# Side-chain replacements in a minibinder against IbaG

The target is the acid stress protein IbaG.

Target sequence: MQPNEVKALLESRIDGCQFHIQGEGCNFQVIAVGDAFEGLSPVKRQQLVYAALSDEIASGALHAISIKTFTPTQWQTAPENVQ

Starting binder sequence: SNFILRLVRRLRRRIRRLSRRQKRRLVRTLRRFIRQLQADEPTRANRAMIELFRGEIVLVREGDARAVMRAARKADVKTARIALQIFNTIIANA

Predicted complex (target, then binder):
Amino acid sequence: MQPNEVKALLESRIDGCQFHIQGEGCNFQVIAVGDAFEGLSPVKRQQLVYAALSDEIASGALHAISIKTFTPTQWQTAPENVQ
Amino acid sequence: SNFILRLVRRLRRRIRRLSRRQKRRLVRTLRRFIRQLQADEPTRANRAMIELFRGEIVLVREGDARAVMRAARKADVKTARIALQIFNTIIANA
């Protein structure tokens, strides 16, 4: 699957989150920013995002990807948030 | 399954190239995730995830994939694949 396809799937499946792609090819990273992460421990945030892709992971349509998660407040000061 | 085995082999190769400091950071992160799951409800999925992370710690520290593969065979396939994707993420961020 292409990075923009992964982004579009996540946007359709997780309400209230913005998704950004970093990198290219098969080593790209997904950045997830949203209120859905409020109150969740770091492992729960990871589970939430990967669970939304579980069918594509199980079928083999999606290779291994990496993700970073932020609340909107955390995103404001994140080094990954470049202008 | 073939995906899980291939992913574990790829991740083991990447771990071999990490510094001792990066490996310590990985183990600390995995232990923190285990504690977070232990503080959560004791569901079957959470118990399986804990065992997978324990196997991943052994893989990082000893290079031995047998514990993670045993845990993966016992877990449902979606749980095992998610645990390995989380492992991929923390390796990438080490």

All structures and changes in binding described here are computed from modelled interfaces rather than measured.

## Helix 5 and the target surface from Y50 to A58

Replacing R with L at binder position 81, in helix 5, is predicted to strengthen binding greatly. The arginine lies against target I57 and A58 and hydrogen-bonds to their backbone; leucine keeps the packing without the bonds, which suggests that nonpolar contact matters more here. Elsewhere, binder N46 gains a hydrogen bond to target Q47 and binder I82 reaches target A51, while binder R10 loses its bond to target N27. This mutant becomes the baseline, the design on which replacements are made until another improves on it.

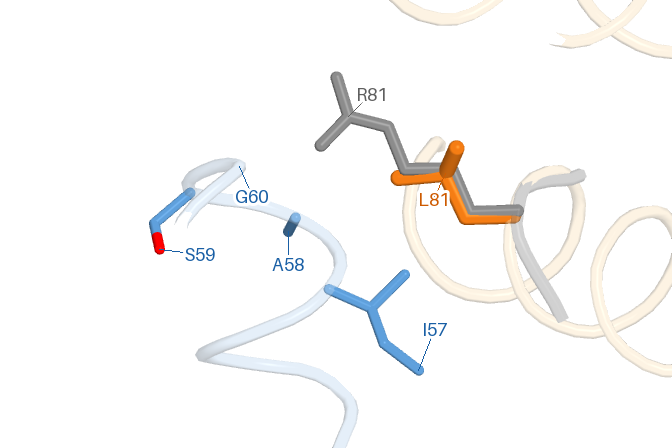
R to L at position 81, with the old side chain in gray, the new one in orange and target I57, A58, S59 and G60 in blue. In every panel, a dashed line is a polar contact in that particular model; some don't hold up in repeat predictions, and the text doesn't count them.

For I to V at position 82, also in helix 5, predicted affinity is diminished relative to the baseline. Isoleucine touches target Y50 and A51, whereas valine, one carbon smaller, reaches only Y50. The shorter side chain probably fills the space less well, and I82 stays.

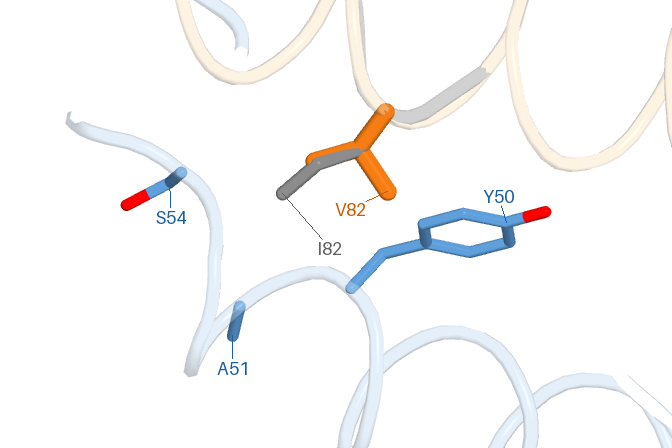
I to V at position 82, beside target Y50, A51 and S54.

On the model's evidence, L to K at position 81 is a large loss for binding. Lysine restores the hydrogen bonds to the backbone of target I57 and A58 but no longer packs against A58, and binder I82 loses target A51. Like arginine, it may pay more to shed the water around its charge than those bonds return.

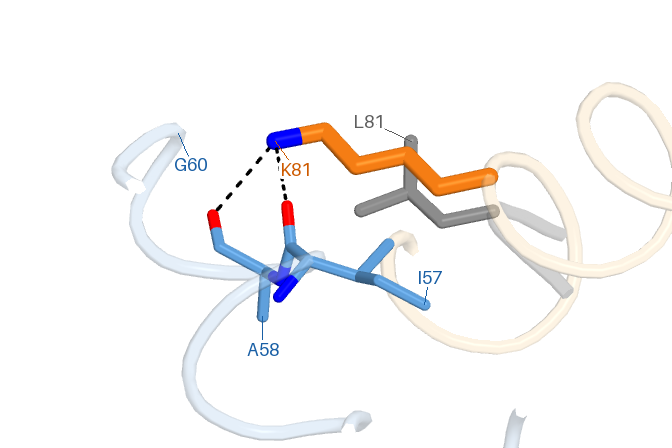
L to K at position 81, near target I57, A58 and G60.

## Helices 2 and 3 opposite target V43 and Q47

With L to F at position 37, in helix 2, the modelled binder appears to hold the target much less tightly. Leucine contacts only target V43, while the ring extends to K44 and Q47 as well. New contacts form nearby, but binder F33 and Q36 both leave target P42, and Q36 loses its bond to the target V43 backbone. The added bulk seems to displace well-seated neighbours.

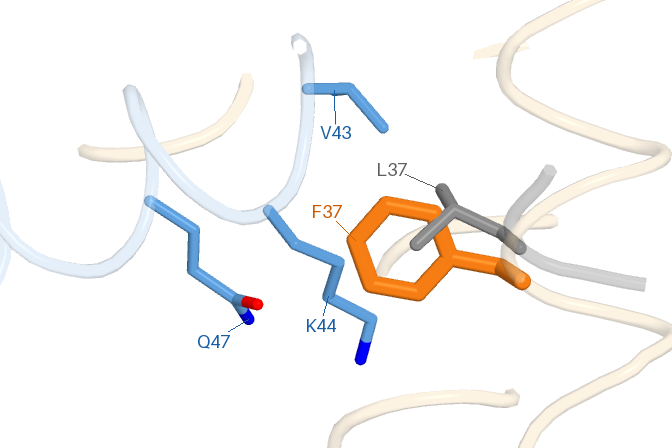
L to F at position 37, facing target V43, K44 and Q47.

Replacing N with V at position 46, in helix 3, is expected to weaken binding sharply. The asparagine hydrogen-bonds to target Q47, which a valine side chain cannot do. That may account for the loss, but the mutant cannot be placed reliably on the target, so its contacts are unknown.

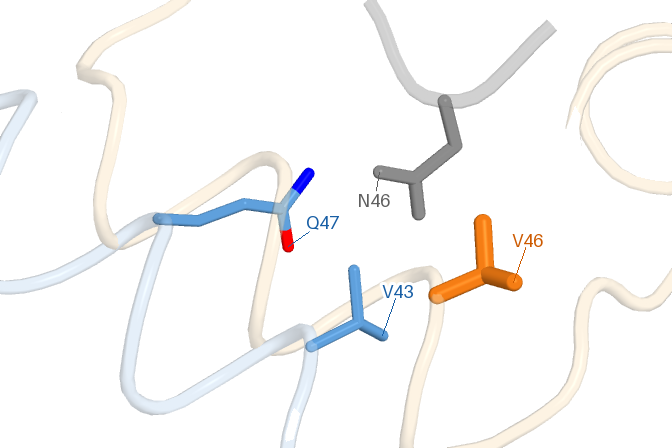
N to V at position 46, superimposed on the baseline's pose near target V43 and Q47.

## Helix 1 and the aromatic residues around target V43

After F to Q at position 3, in helix 1, computed affinity is improved over the baseline. Phenylalanine only grazes target I57, whereas glutamine hydrogen-bonds to its backbone. Binder Q85 also gains a bond to the backbone of target H63, although binder I82 loses target A51. An amide plausibly suits this accessible backbone better than a poorly packed ring. Q3 joins L81 in the baseline.

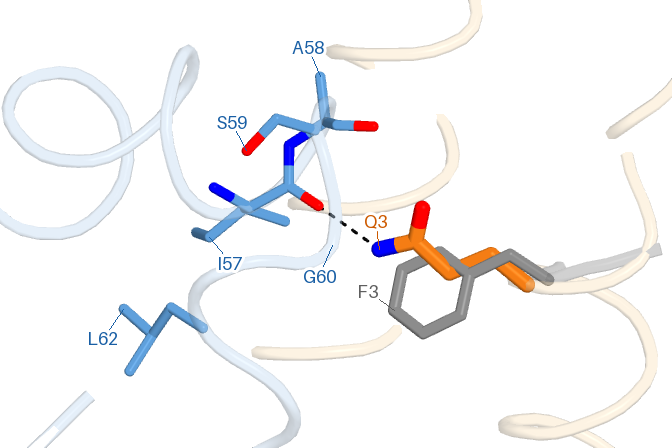
F to Q at position 3, alongside target I57 to G60 and L62.

As modelled, F to A at position 33, in helix 2, is of little consequence for binding. The ring rests on target P42 and V43, and alanine keeps only V43, so this position's contact with P42 seems to contribute little. The baseline keeps F33.

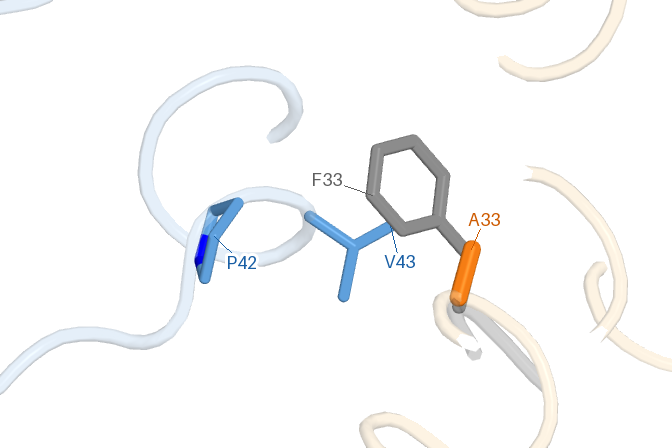
F to A at position 33, opposite target P42 and V43.

With Q to W at position 3, the binder is predicted to bind less tightly. Tryptophan leans on target H63, but the bond to the target I57 backbone disappears, as does that between binder Q85 and the target H63 backbone. Both aromatic residues rank below glutamine, consistent with a preference for a slender polar side chain.

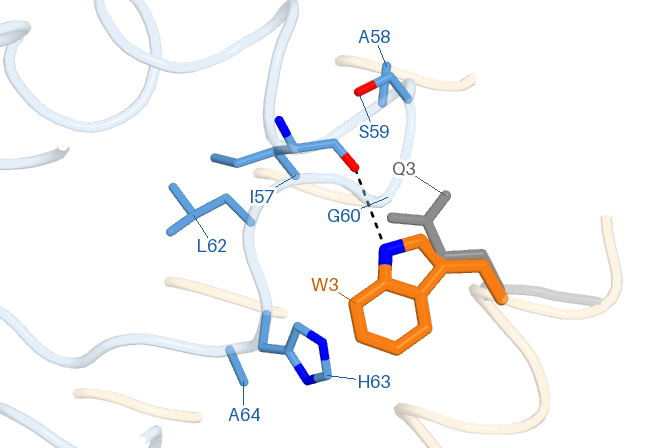
Q to W at position 3, with nearby target residues including I57, H63 and A64.

Replacing F with Y at position 53, in helix 3, greatly weakens predicted binding. Either ring packs against target V43, but with tyrosine, binder N46 switches from target Q47 to K44, and binder F33 and Q36 lose target P42. The hydroxyl may be hard to accommodate, forcing a rearrangement that new packing by binder M49 and I82 does not offset.

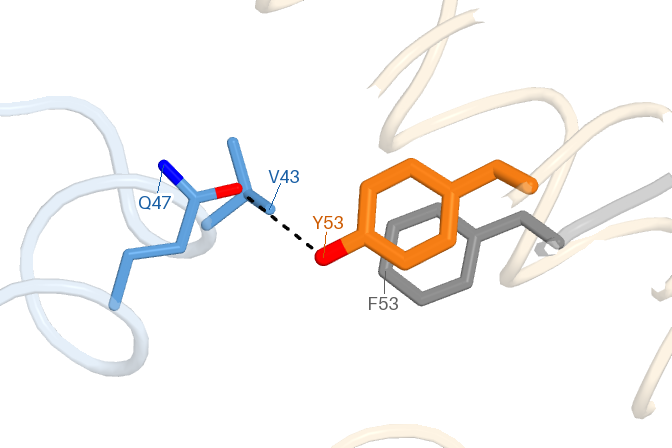
F to Y at position 53, near target V43 and Q47.

For F to Y at position 33, computed affinity remains about that of the baseline. Tyrosine covers target P42 and V43 just as phenylalanine does. Together with the alanine mutant, this points to a tolerant site, unlike position 53. The replacement is not carried forward.

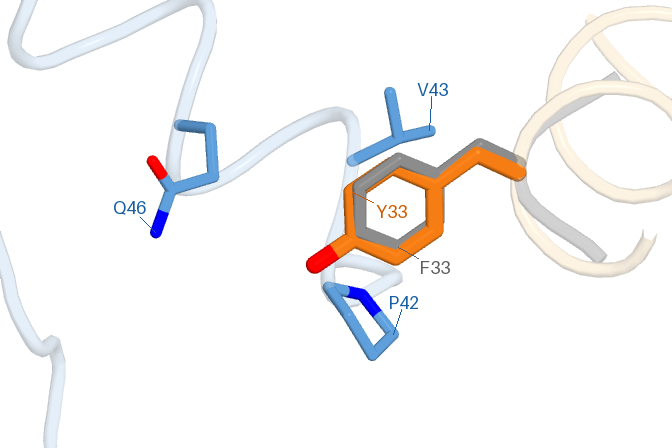
F to Y at position 33, beside target P42, V43 and Q46.

## Polar contacts around target I65 and K44

By the model's reckoning, Q to R at position 85, in helix 5, is a major loss for binding. Both residues contact target Y50 and I57, but glutamine bonds to the backbone of target H63 and I65, and arginine to that of L62 and H63. Binder N46 also loses its bond to target Q47, though packing is gained elsewhere. Glutamine can both donate and accept hydrogen bonds, and probably matches this loop better than a longer side chain that only donates.

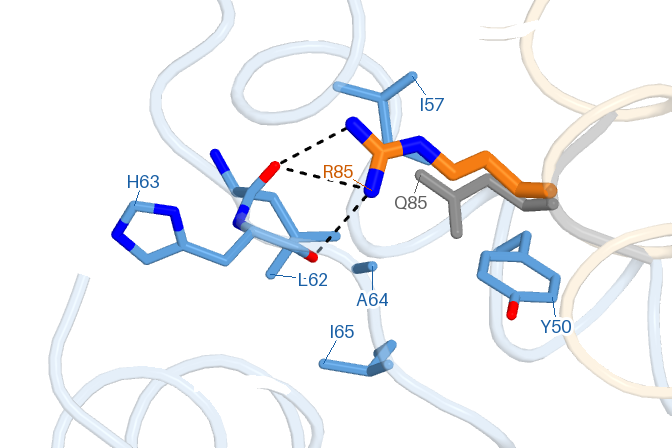
Q to R at position 85, among target Y50, I57 and L62 to I65.

With D to Y at position 40, in the loop after helix 2, the binder is expected to bind far less tightly. Aspartate forms a salt bridge with target K44, whereas tyrosine merely lies against it, and binder N46 again moves from target Q47 to K44. Loss of the charge pair is the likeliest cause.

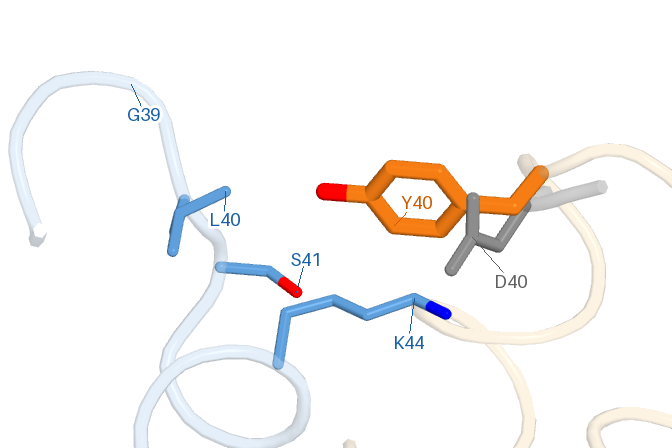
D to Y at position 40, near target G39, L40, S41 and K44.

Replacing N with T at position 88, in helix 5, weakens binding in the model. Asparagine sits against target A64 and hydrogen-bonds to the I65 backbone, while threonine scarcely reaches either. Its hydroxyl presumably lies too close to the binder helix to substitute for the amide.

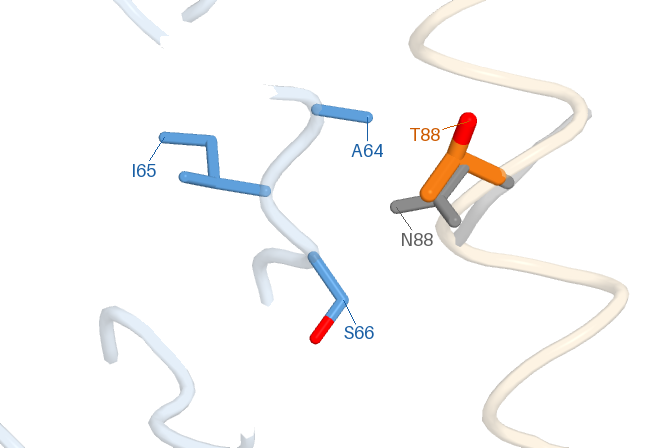
N to T at position 88, opposite target A64, I65 and S66.

After Q to K at position 36, in helix 2, predicted affinity falls below the baseline. Glutamine spans target S41, P42 and V43 and bonds to the V43 backbone; lysine retains only S41, and binder N46 loses target Q47. Backbone NH groups at the start of a helix, as here on the target, tend to favor an acceptor, which may explain why lysine fits poorly.

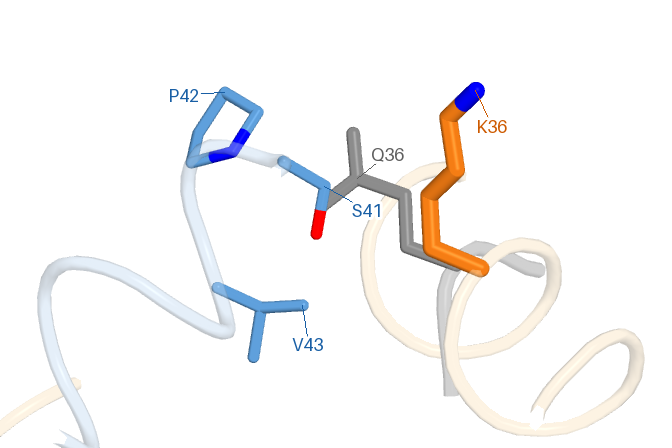
Q to K at position 36, beside target S41, P42 and V43.

## Packing along the target helix and the loop beyond it

In the computed comparison, L to R at position 81 is a large loss for binding. The restored arginine packs against target I57 and A58, as leucine does, and bonds to the I57 backbone. However, binder K78 loses its salt bridge to target D55 and its contact with A58, and binder N46 loses target Q47. This position again appears to prefer a nonpolar side chain to a positive one.

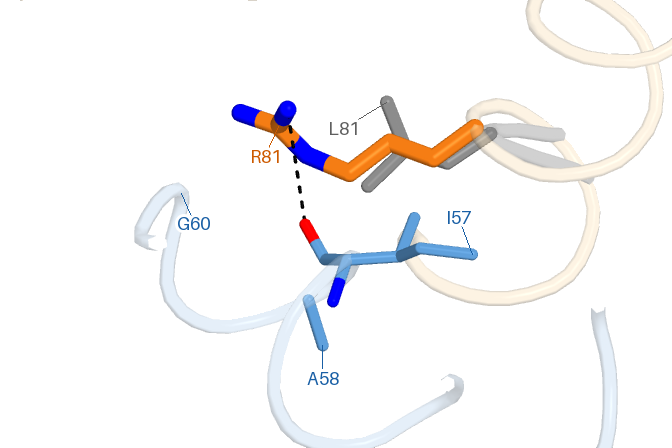
L to R at position 81, near target I57, A58 and G60.

With I to R at position 82, the modelled binder appears to bind much less tightly. Arginine leaves target Y50, the isoleucine's partner, to touch Q47 and A51 and hydrogen-bond to S54. The bond from binder N46 to target Q47 is also lost. The new contacts seem a poor exchange for compact hydrophobic packing on the aromatic ring.

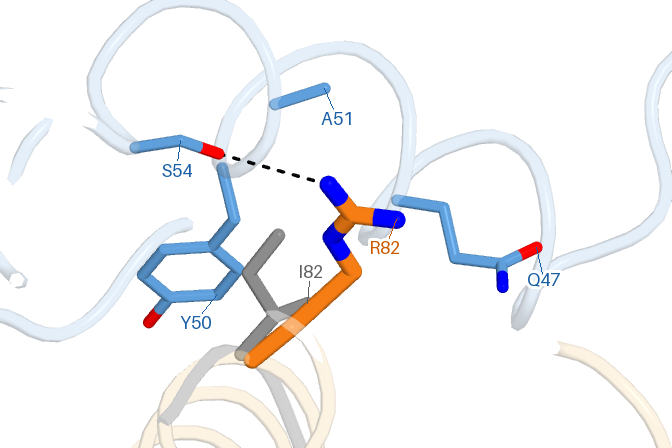
I to R at position 82, among target Q47, Y50, A51 and S54.

Replacing L with R at position 37 is predicted to weaken binding severely. Arginine keeps the contact with target V43 and bonds to target Q47, but binder N46 loses that partner. Binder Q36 also loses target P42 and its bond to the V43 backbone, as in the F37 mutant, suggesting that larger side chains here disturb their neighbours whether charged or not.

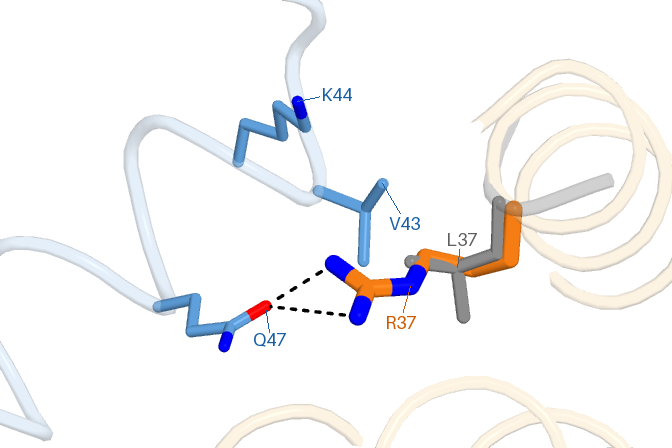
L to R at position 37, facing target V43, K44 and Q47.

For R to Y at position 10, in helix 1, predicted affinity rises above the baseline. Arginine only brushes target H63 and A64, whereas tyrosine settles against A64. Binder Q3, M49 and I82 also gain packing on target G60, Q47 and A51, respectively. The ring may offer the small alanine a better surface and help seat the binder as a whole. Y10 is carried forward.

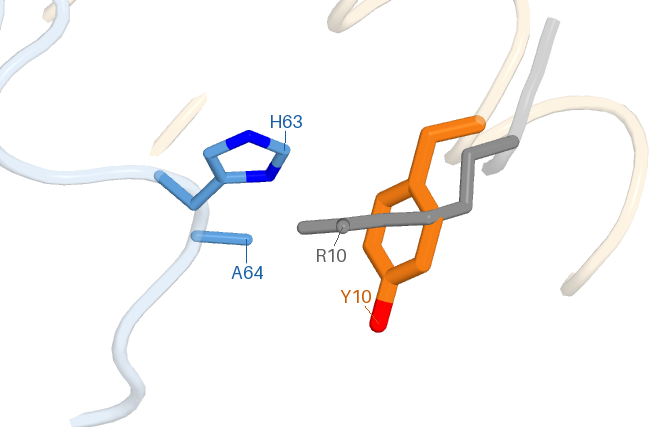
R to Y at position 10, beside target H63 and A64.

## The interface as a whole

The best design of the series combines Q3, Y10 and L81. Its interface is modelled with confidence, and its predicted binding is far stronger than that of the starting design.

Final binder sequence: SNQILRLVRYLRRRIRRLSRRQKRRLVRTLRRFIRQLQADEPTRANRAMIELFRGEIVLVREGDARAVMRAARKADVKTALIALQIFNTIIANA

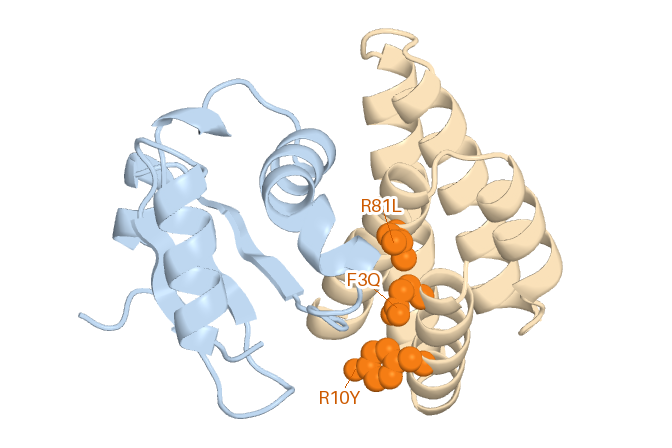
The final complex, with the target in pale blue, the binder in pale orange and side chains that differ from the start as orange spheres.

Along the target helix, the predictions favor nonpolar side chains of closely matched size: binder L37 and F53 against target V43, binder I82 against target Y50 and A51, and binder L81 against target I57 and A58. Binder K78, I86 and T89 also contact this helix, but no mutant tests them. Against target A64, tyrosine is preferred to arginine at position 10, while position 33 accepts A, F or Y about equally.

The favored polar residues are mostly amides. Binder Q36 meets the backbone of target V43, binder Q85 and N88 meet that of the target loop from H63 to I65, and binder N46 pairs with target Q47. Glutamine also outranks the aromatic residues tried at position 3, and binder D40 supplies a negative charge for target K44.

The predictions disfavor positive charge at binder positions 36, 37, 81, 82 and 85, extra bulk at 37, tyrosine at 40 or 53, and shorter branched side chains at 46, 82 and 88. Above all, they argue against adding contacts at the expense of the hydrogen bonds made by binder Q36, N46 and Q85.